Designing a minibinder against a YueI family protein

The target is a YueI family protein from Desulfitobacteriaceae.

Target sequence: MSEKQSELEQRLMVGLHGTPELKHHEKVQHLGQFRERIIRLLTKNQVEDNHVYPEIEEALKDPRAIRLLLNGDLAYRYRDKYIKIARKHSKPYTVVNDPSLKGNAGLVVVADHAVDVDKIEVK

Starting binder: MNEKVRRVLKKLFEGLKDLTYNGRTFRFIFNGEEIQMSYNEETTPEEIAATLRNMAYNLLEEYDEEKIEEYLKEILS

This is the structural model for those sequences.
Amino acid sequence: MSEKQSELEQRLMVGLHGTPELKHHEKVQHLGQFRERIIRLLTKNQVEDNHVYPEIEEALKDPRAIRLLLNGDLAYRYRDKYIKIARKHSKPYTVVNDPSLKGNAGLVVVADHAVDVDKIEVK
Amino acid sequence: MNEKVRRVLKKLFEGLKDLTYNGRTFRFIFNGEEIQMSYNEETTPEEIAATLRNMAYNLLEEYDEEKIEEYLKEILS
Repeated sequence: MSEKQSELEQRLMVGLHGTPELKHHEKVQHLGQFRERIIRLLTKNQVEDNHVYPEIEEALKDPRAIRLLLNGDLAYRYRDKYIKIARKHSKPYTVVNDPSLKGNAGLVVVADHAVDVDKIEVK
Repeated sequence: MNEKVRRVLKKLFEGLKDLTYNGRTFRFIFNGEEIQMSYNEETTPEEIAATLRNMAYNLLEEYDEEKIEEYLKEILS
């Protein structure tokens, strides 16, 4: 009990300071990816929105984009919209199923190196 | 657990190709899509089964709940 509380408090404090535990938390929020490699991200709710976010096609056109990752929690009808866009621009895609990744990310467009994009989420 | 997951993946996703395991992630091709499944030592058998069930729901054209639950019993045993 006290060990679990201490771990929670440590994670909250670490989240403010960017230590190795912050990197783990960041990966959980980003489908297992380093935050600095992400060009664009949609939450699961955004992927499920009827609106198709044009920011994702813009990200897939980026020469640094190597892959689209999709949360396997999404039903096919929601992820199909973005899979078609990735195919249009000749970018591979992967459906990721990992119960330890409990964050809200629905999809990410990633590079294979740090790109340090300032704003990856769409408002 | 890993050998159980390997067997269950092959049963659930007949015709899967290129199934590999790198010590953390199973990767395979099913119906032309690259699929990854990962878990760690802290992931419970119930969580693993739930993940496999969700994968079946999202990837199979015909979702036979009784057959799928029978396969998942191996994970929970």

Every structure and every verdict on binding here comes from computation, and none from experiment.

The first trial makes the change Met37Val in the binder's third strand, where methionine rests against the target's Asn97. By the model, the variant is about as likely to bind as the start, which remains the working design. Valine only grazes Asn97, so the packing that methionine supplies seems to count for little.

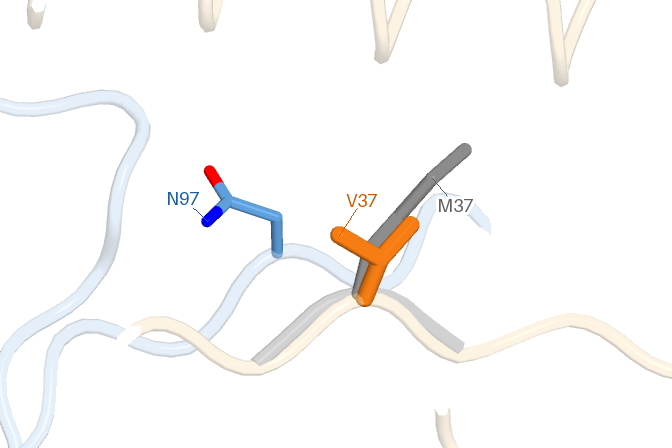
Met37Val is shown with the old side chain in gray, the new one in orange and the target's Asn97 in blue. Here and below, any dashes link polar atoms that lie close in one sampled model; the text goes by what most predictions agree on, which may be fewer bonds.

Trial 2 moves to the binder's second helix with Asn58Trp, replacing a side chain that hydrogen bonds to the backbone of target Gly72. The model finds this variant far less likely to bind. It cannot place the binder with confidence, so the new contacts are unknown, but a large, rigid ring is plausibly hard to fit against that target loop.

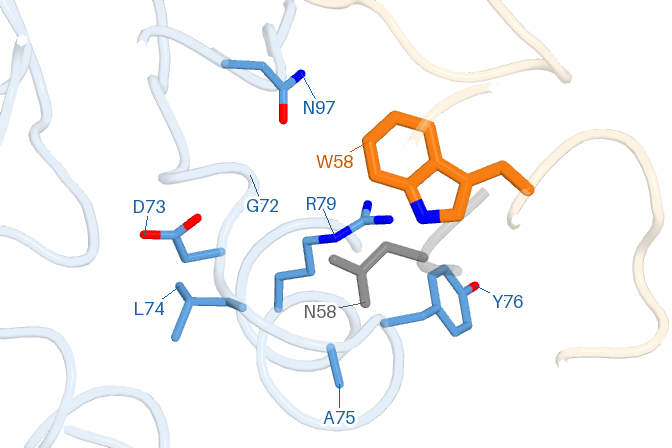
Asn58Trp is laid onto the earlier design's pose, near target Gly72 through Tyr76, Arg79 and Asn97.

On the same helix, trial 3 tests Thr51Ile, where threonine lies against target Asn97 and Pro99. Predicted binding becomes less likely, and the change is dropped. No reliable pose emerges. Isoleucine swaps a hydroxyl for extra hydrocarbon, which may suit neither the space nor the polar amide of Asn97.

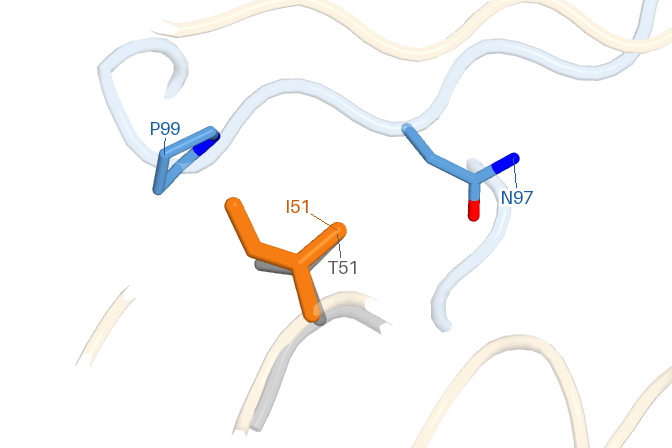
Thr51Ile appears with target Asn97 and Pro99.

Met55Thr, in trial 4, alters a residue one helical turn along that also leans on target Asn97. This variant is less likely to bind, by the model. Threonine still touches Asn97 and even adds a hydrogen bond to it, so the contacts alone don't explain the loss. A short, beta-branched residue may support the helix less well than methionine does.

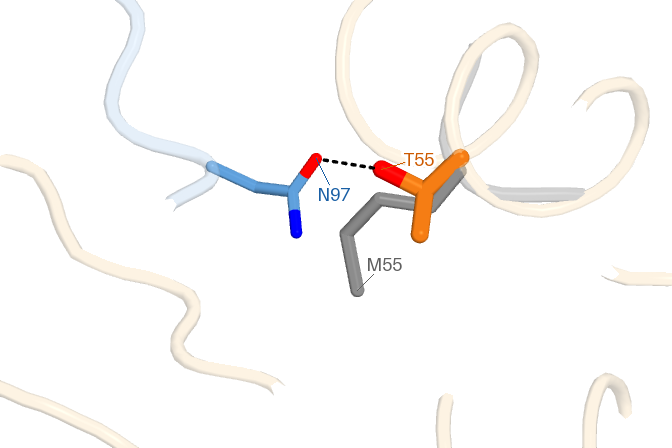
Met55Thr is shown beside target Asn97.

Trial 5 combines Glu34Phe + Thr51Ile. Glu34, in the binder's third strand, forms a salt bridge with target Arg67, touches and hydrogen bonds to Thr94, and pairs its backbone with that of Val95; Thr51 meets target Asn97 and Pro99. The pair is much less likely to bind in the model, which settles on no dependable pose. The drop exceeds that of Thr51Ile alone, suggesting that phenylalanine adds a cost in this combination.

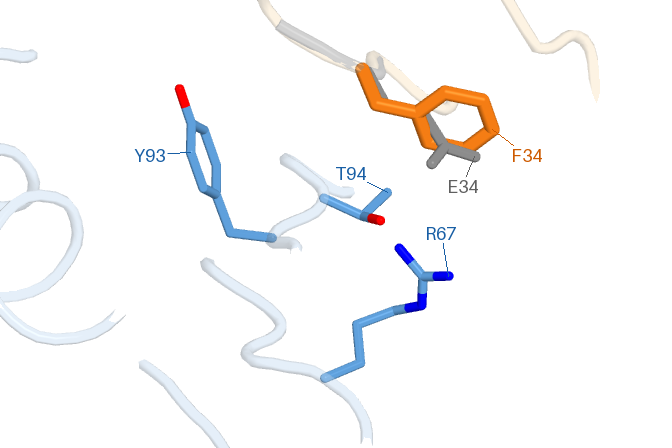
Glu34Phe is laid onto the earlier design's pose, with target Arg67, Tyr93 and Thr94.

Trial 6, Glu34Tyr + Asn40Ser, replaces the same glutamate along with a binder loop residue that just brushes target Ser100. The modelled likelihood of binding hardly moves, and neither change is kept. Tyrosine loses the salt bridge and the side-chain hydrogen bond but still lies against target Thr94 and keeps the backbone pairing with Val95. Ser40 makes no lasting contact, while binder Gln36 now meets target Val96. The salt bridge therefore looks dispensable, perhaps because other packing compensates.

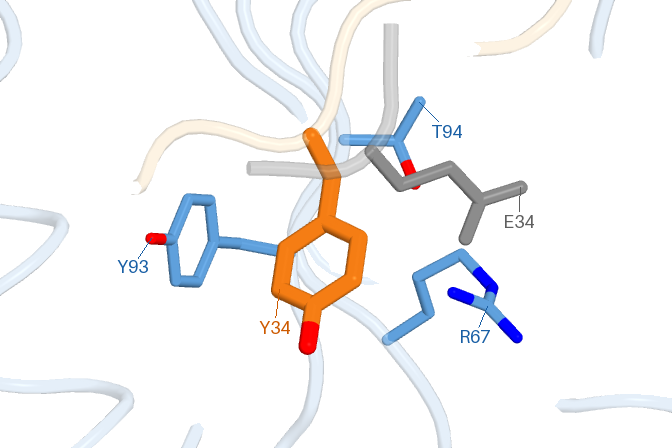
Glu34Tyr appears with target Arg67, Tyr93 and Thr94.

In trial 7 the changes are Glu33Val + Asn58Met. Glu33, on the third strand, makes a salt bridge with target Arg79 and touches Tyr93, and Asn58 has its bond to target Gly72. By the model, binding is about as likely as before, so the start stays. Valine keeps the Tyr93 contact, methionine settles against target Ala75, and binder Met37 leaves target Asn97. A flexible chain at 58 may trade a hydrogen bond for packing, though the two changes could also offset each other.

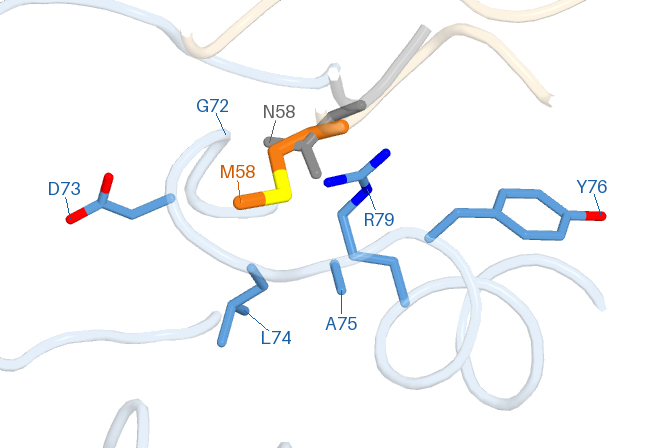
Asn58Met is shown with target Gly72 through Tyr76 and Arg79.

Trial 8 is Ile35Lys, at a binder strand position that sits against target Val95. The predicted chance of binding falls sharply, and no trustworthy pose is found. The likely trouble is that a charge has entered a hydrophobic contact between paired strands, where burying it would be costly.

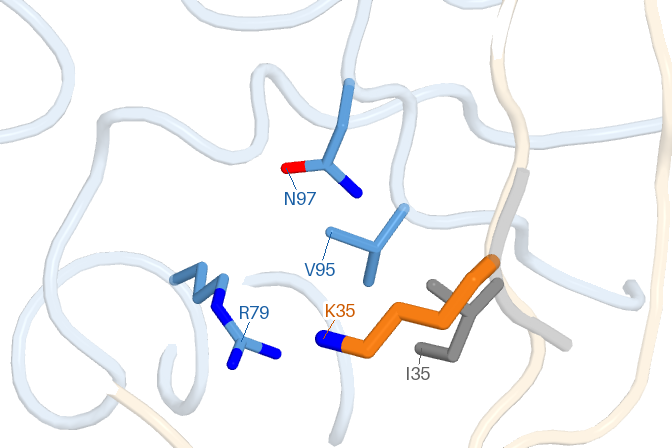
Ile35Lys is laid onto the earlier design's pose, near target Arg79, Val95 and Asn97.

Tyr63Pro, in trial 9, falls in a binder loop and replaces a residue with no persistent target contact. The model rates it more likely to bind, and it becomes the working design. Proline has no such contact either, so the interface offers no explanation. Its ring restricts the backbone and may steady the loop after the second helix.

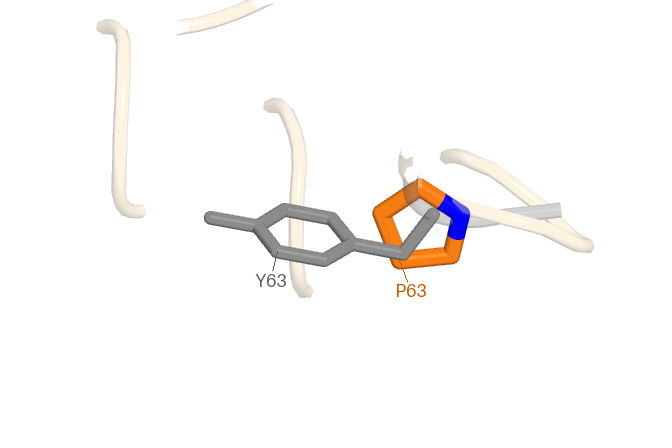
Tyr63Pro is shown with no target residue near enough to draw.

Trial 10 adds Arg24Tyr + Asn54Arg to that design. The binder's loop residue Arg24 forms a salt bridge with target Asp98, and Asn54, on the second helix, hydrogen bonds to target Asp73. The result is about equally likely to bind, by the model, and is set aside. Tyr24 loses touch with the target, while Arg54 lies against Asp73 and pairs with its charge. Binder Ser38 gains a hydrogen bond to target Asp98, and binder Gln36 comes off target Thr94. The gains and losses may simply cancel.

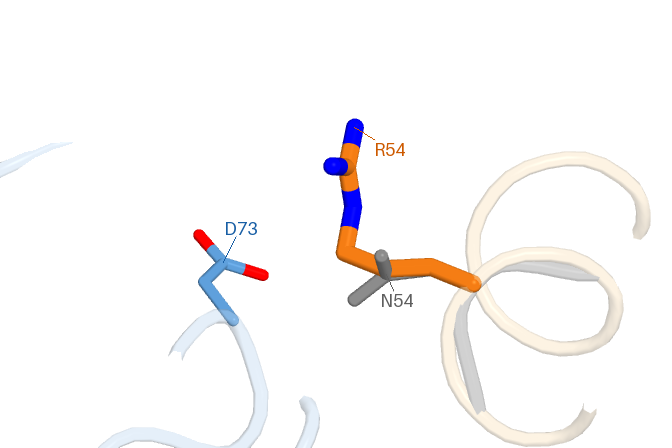
Asn54Arg appears beside target Asp73, with the old binder laid onto the new pose.

Trial 11 returns to the third strand with Met37Leu; in the working design, this methionine only skims target Asn97. Binding becomes more likely in the model, and the change is carried forward with Tyr63Pro. Leucine makes fuller contact with Asn97. It probably fits because it reaches farther than valine while being less mobile than methionine.

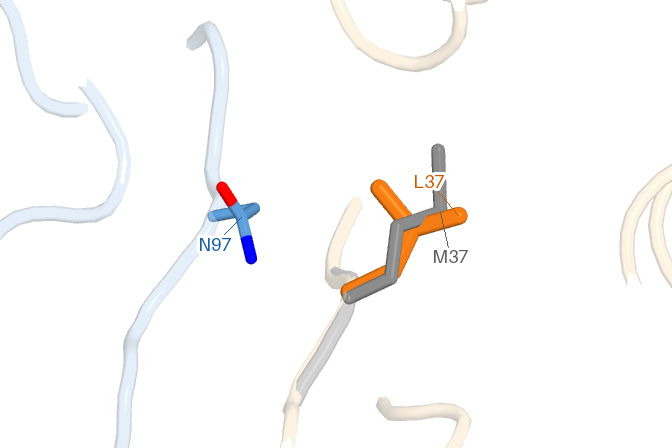
Met37Leu is shown beside target Asn97.

Asn58Val, in trial 12, again removes the amide that bonds to the backbone of target Gly72. This variant is far less likely to bind, by the model, and its pose is uncertain. Valine is small, so bulk cannot be the whole story at 58. It offers neither the hydrogen bond nor methionine's reach, and its branching may sit badly in the helix.

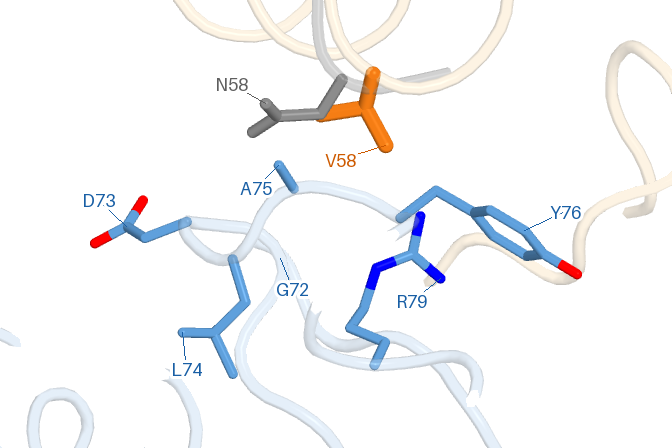
Asn58Val is laid onto the earlier design's pose, with target Gly72 through Tyr76 and Arg79.

Trial 13 tests Glu34Leu. In the working design, the glutamate touches and hydrogen bonds to target Thr94 and pairs with the backbone of Val95. The model judges the variant less likely to bind. Leucine keeps the packing and backbone pairing but loses the bond to Thr94, and binder Arg27 now sits near target Arg67. Since the tyrosine variant lost that bond without a net penalty, repulsion between the arginines may be the better explanation.

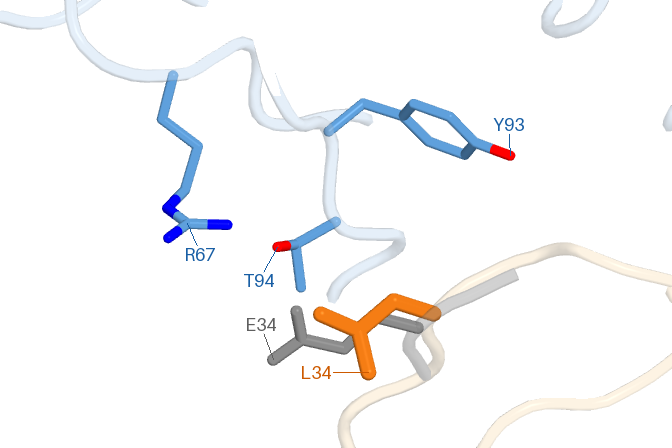
Glu34Leu appears with target Arg67, Tyr93 and Thr94.

In trial 14, Asn58Phe puts an aromatic ring where the binder's amide meets target Gly72. Modelled binding is much less likely. The ring does lie against target Asp73 and Ala75, but the hydrogen bond is gone. Methionine also reached Ala75, which suggests that a rigid ring adapts to this loop less easily than a flexible chain.

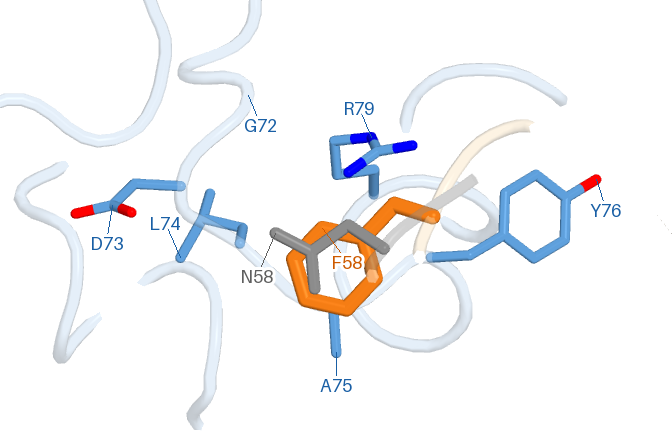
Asn58Phe is shown with target Gly72 through Tyr76 and Arg79.

Trial 15 makes the change Asn54Lys, at the helix position that hydrogen bonds to target Asp73. The model sees essentially the same chance of binding, and asparagine stays. Like arginine before it, lysine rests on Asp73 and forms a salt bridge. The attraction may only just repay the cost of ordering a long side chain and stripping water from the charges.

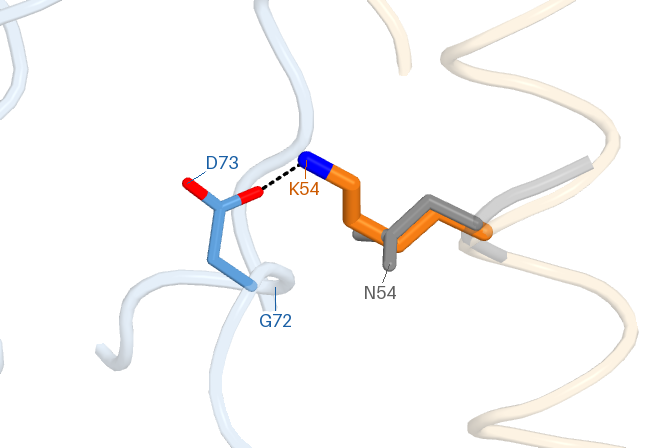
Asn54Lys appears with target Gly72 and Asp73.

Trial 16 repeats Met55Thr, now alongside Pro63 and Leu37, with the methionine still against target Asn97. Here the variant is far less likely to bind, by the model. Threonine again touches and hydrogen bonds to Asn97, and binder Thr51 gains contact with it, but binder Leu37 comes off Asn97 and binder Thr43 off target Pro99. Methionine appears to support the surrounding packing in a way that an added hydrogen bond cannot replace.

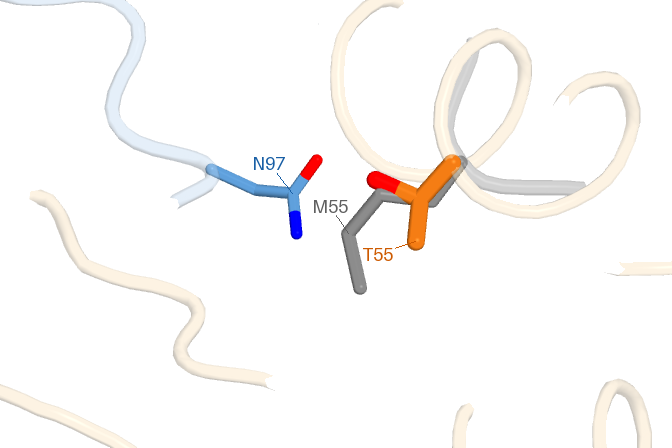
Met55Thr is drawn next to target Asn97.

Trial 17 pairs Glu14Pro + Tyr21Gln, in a binder loop and the first strand respectively, where neither old residue holds a contact with the target. Together they make predicted binding more likely, and both are kept. Neither new residue engages the target. Elsewhere, binder Glu33 gains a hydrogen bond to target Tyr93 and binder Thr51 meets target Asn97, while binder Gln36 leaves target Thr94 and binder Asn54 loses its bond to target Asp73. An indirect effect on the fold is plausible, but neither change can be credited alone.

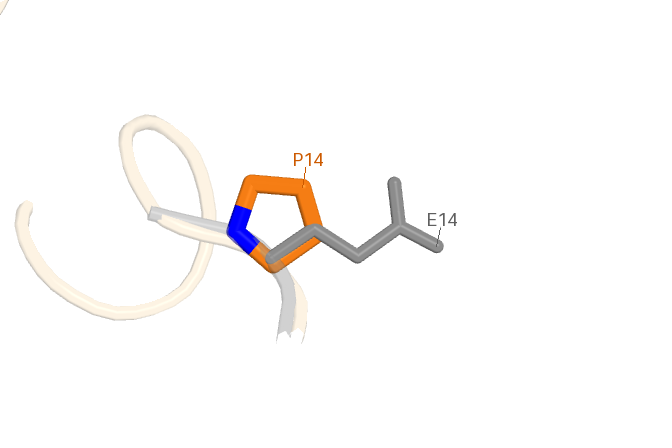
Glu14Pro is shown with the old binder laid onto the new pose and no target residue near enough to draw.

The best design of the series carries Glu14Pro + Tyr21Gln + Met37Leu + Tyr63Pro. By the model, it is far more likely to bind than the start, and its interface is confidently predicted.

Final binder: MNEKVRRVLKKLFPGLKDLTQNGRTFRFIFNGEEIQLSYNEETTPEEIAATLRNMAYNLLEEPDEEKIEEYLKEILS

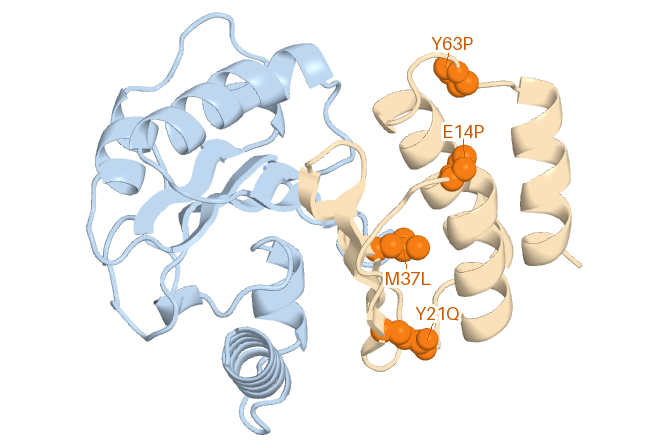
The final complex shows the target in pale blue and the binder in pale orange, with side chains that differ from the start as orange spheres.

Against this target, the predictions favor a binder strand that pairs backbone to backbone with target Val95 and Asn97, here through binder positions 34, 36 and 38. Along that strand they favor hydrophobic Ile35 against target Val95 and Leu37 against target Asn97. Glutamate suits position 34, facing target Arg67 and Thr94, although tyrosine is tolerated in one combination. From the binder's second helix, they prefer small, polar Thr51 against target Asn97 and Pro99, long Met55 against Asn97, and Asn58 bonding to the backbone of target Gly72. Binder Thr43 on target Pro99 and binder Glu47 paired with target Lys102 also line the interface, though neither is varied here.

The predictions disfavor lysine at binder position 35, leucine at 34, isoleucine at 51, threonine at 55, and aromatic or beta-branched residues at 58, and they give no clear reward for a positive charge at 54. They also favor attention to the binder away from the interface, where a loop proline at 63 helps without any steady contact with the target.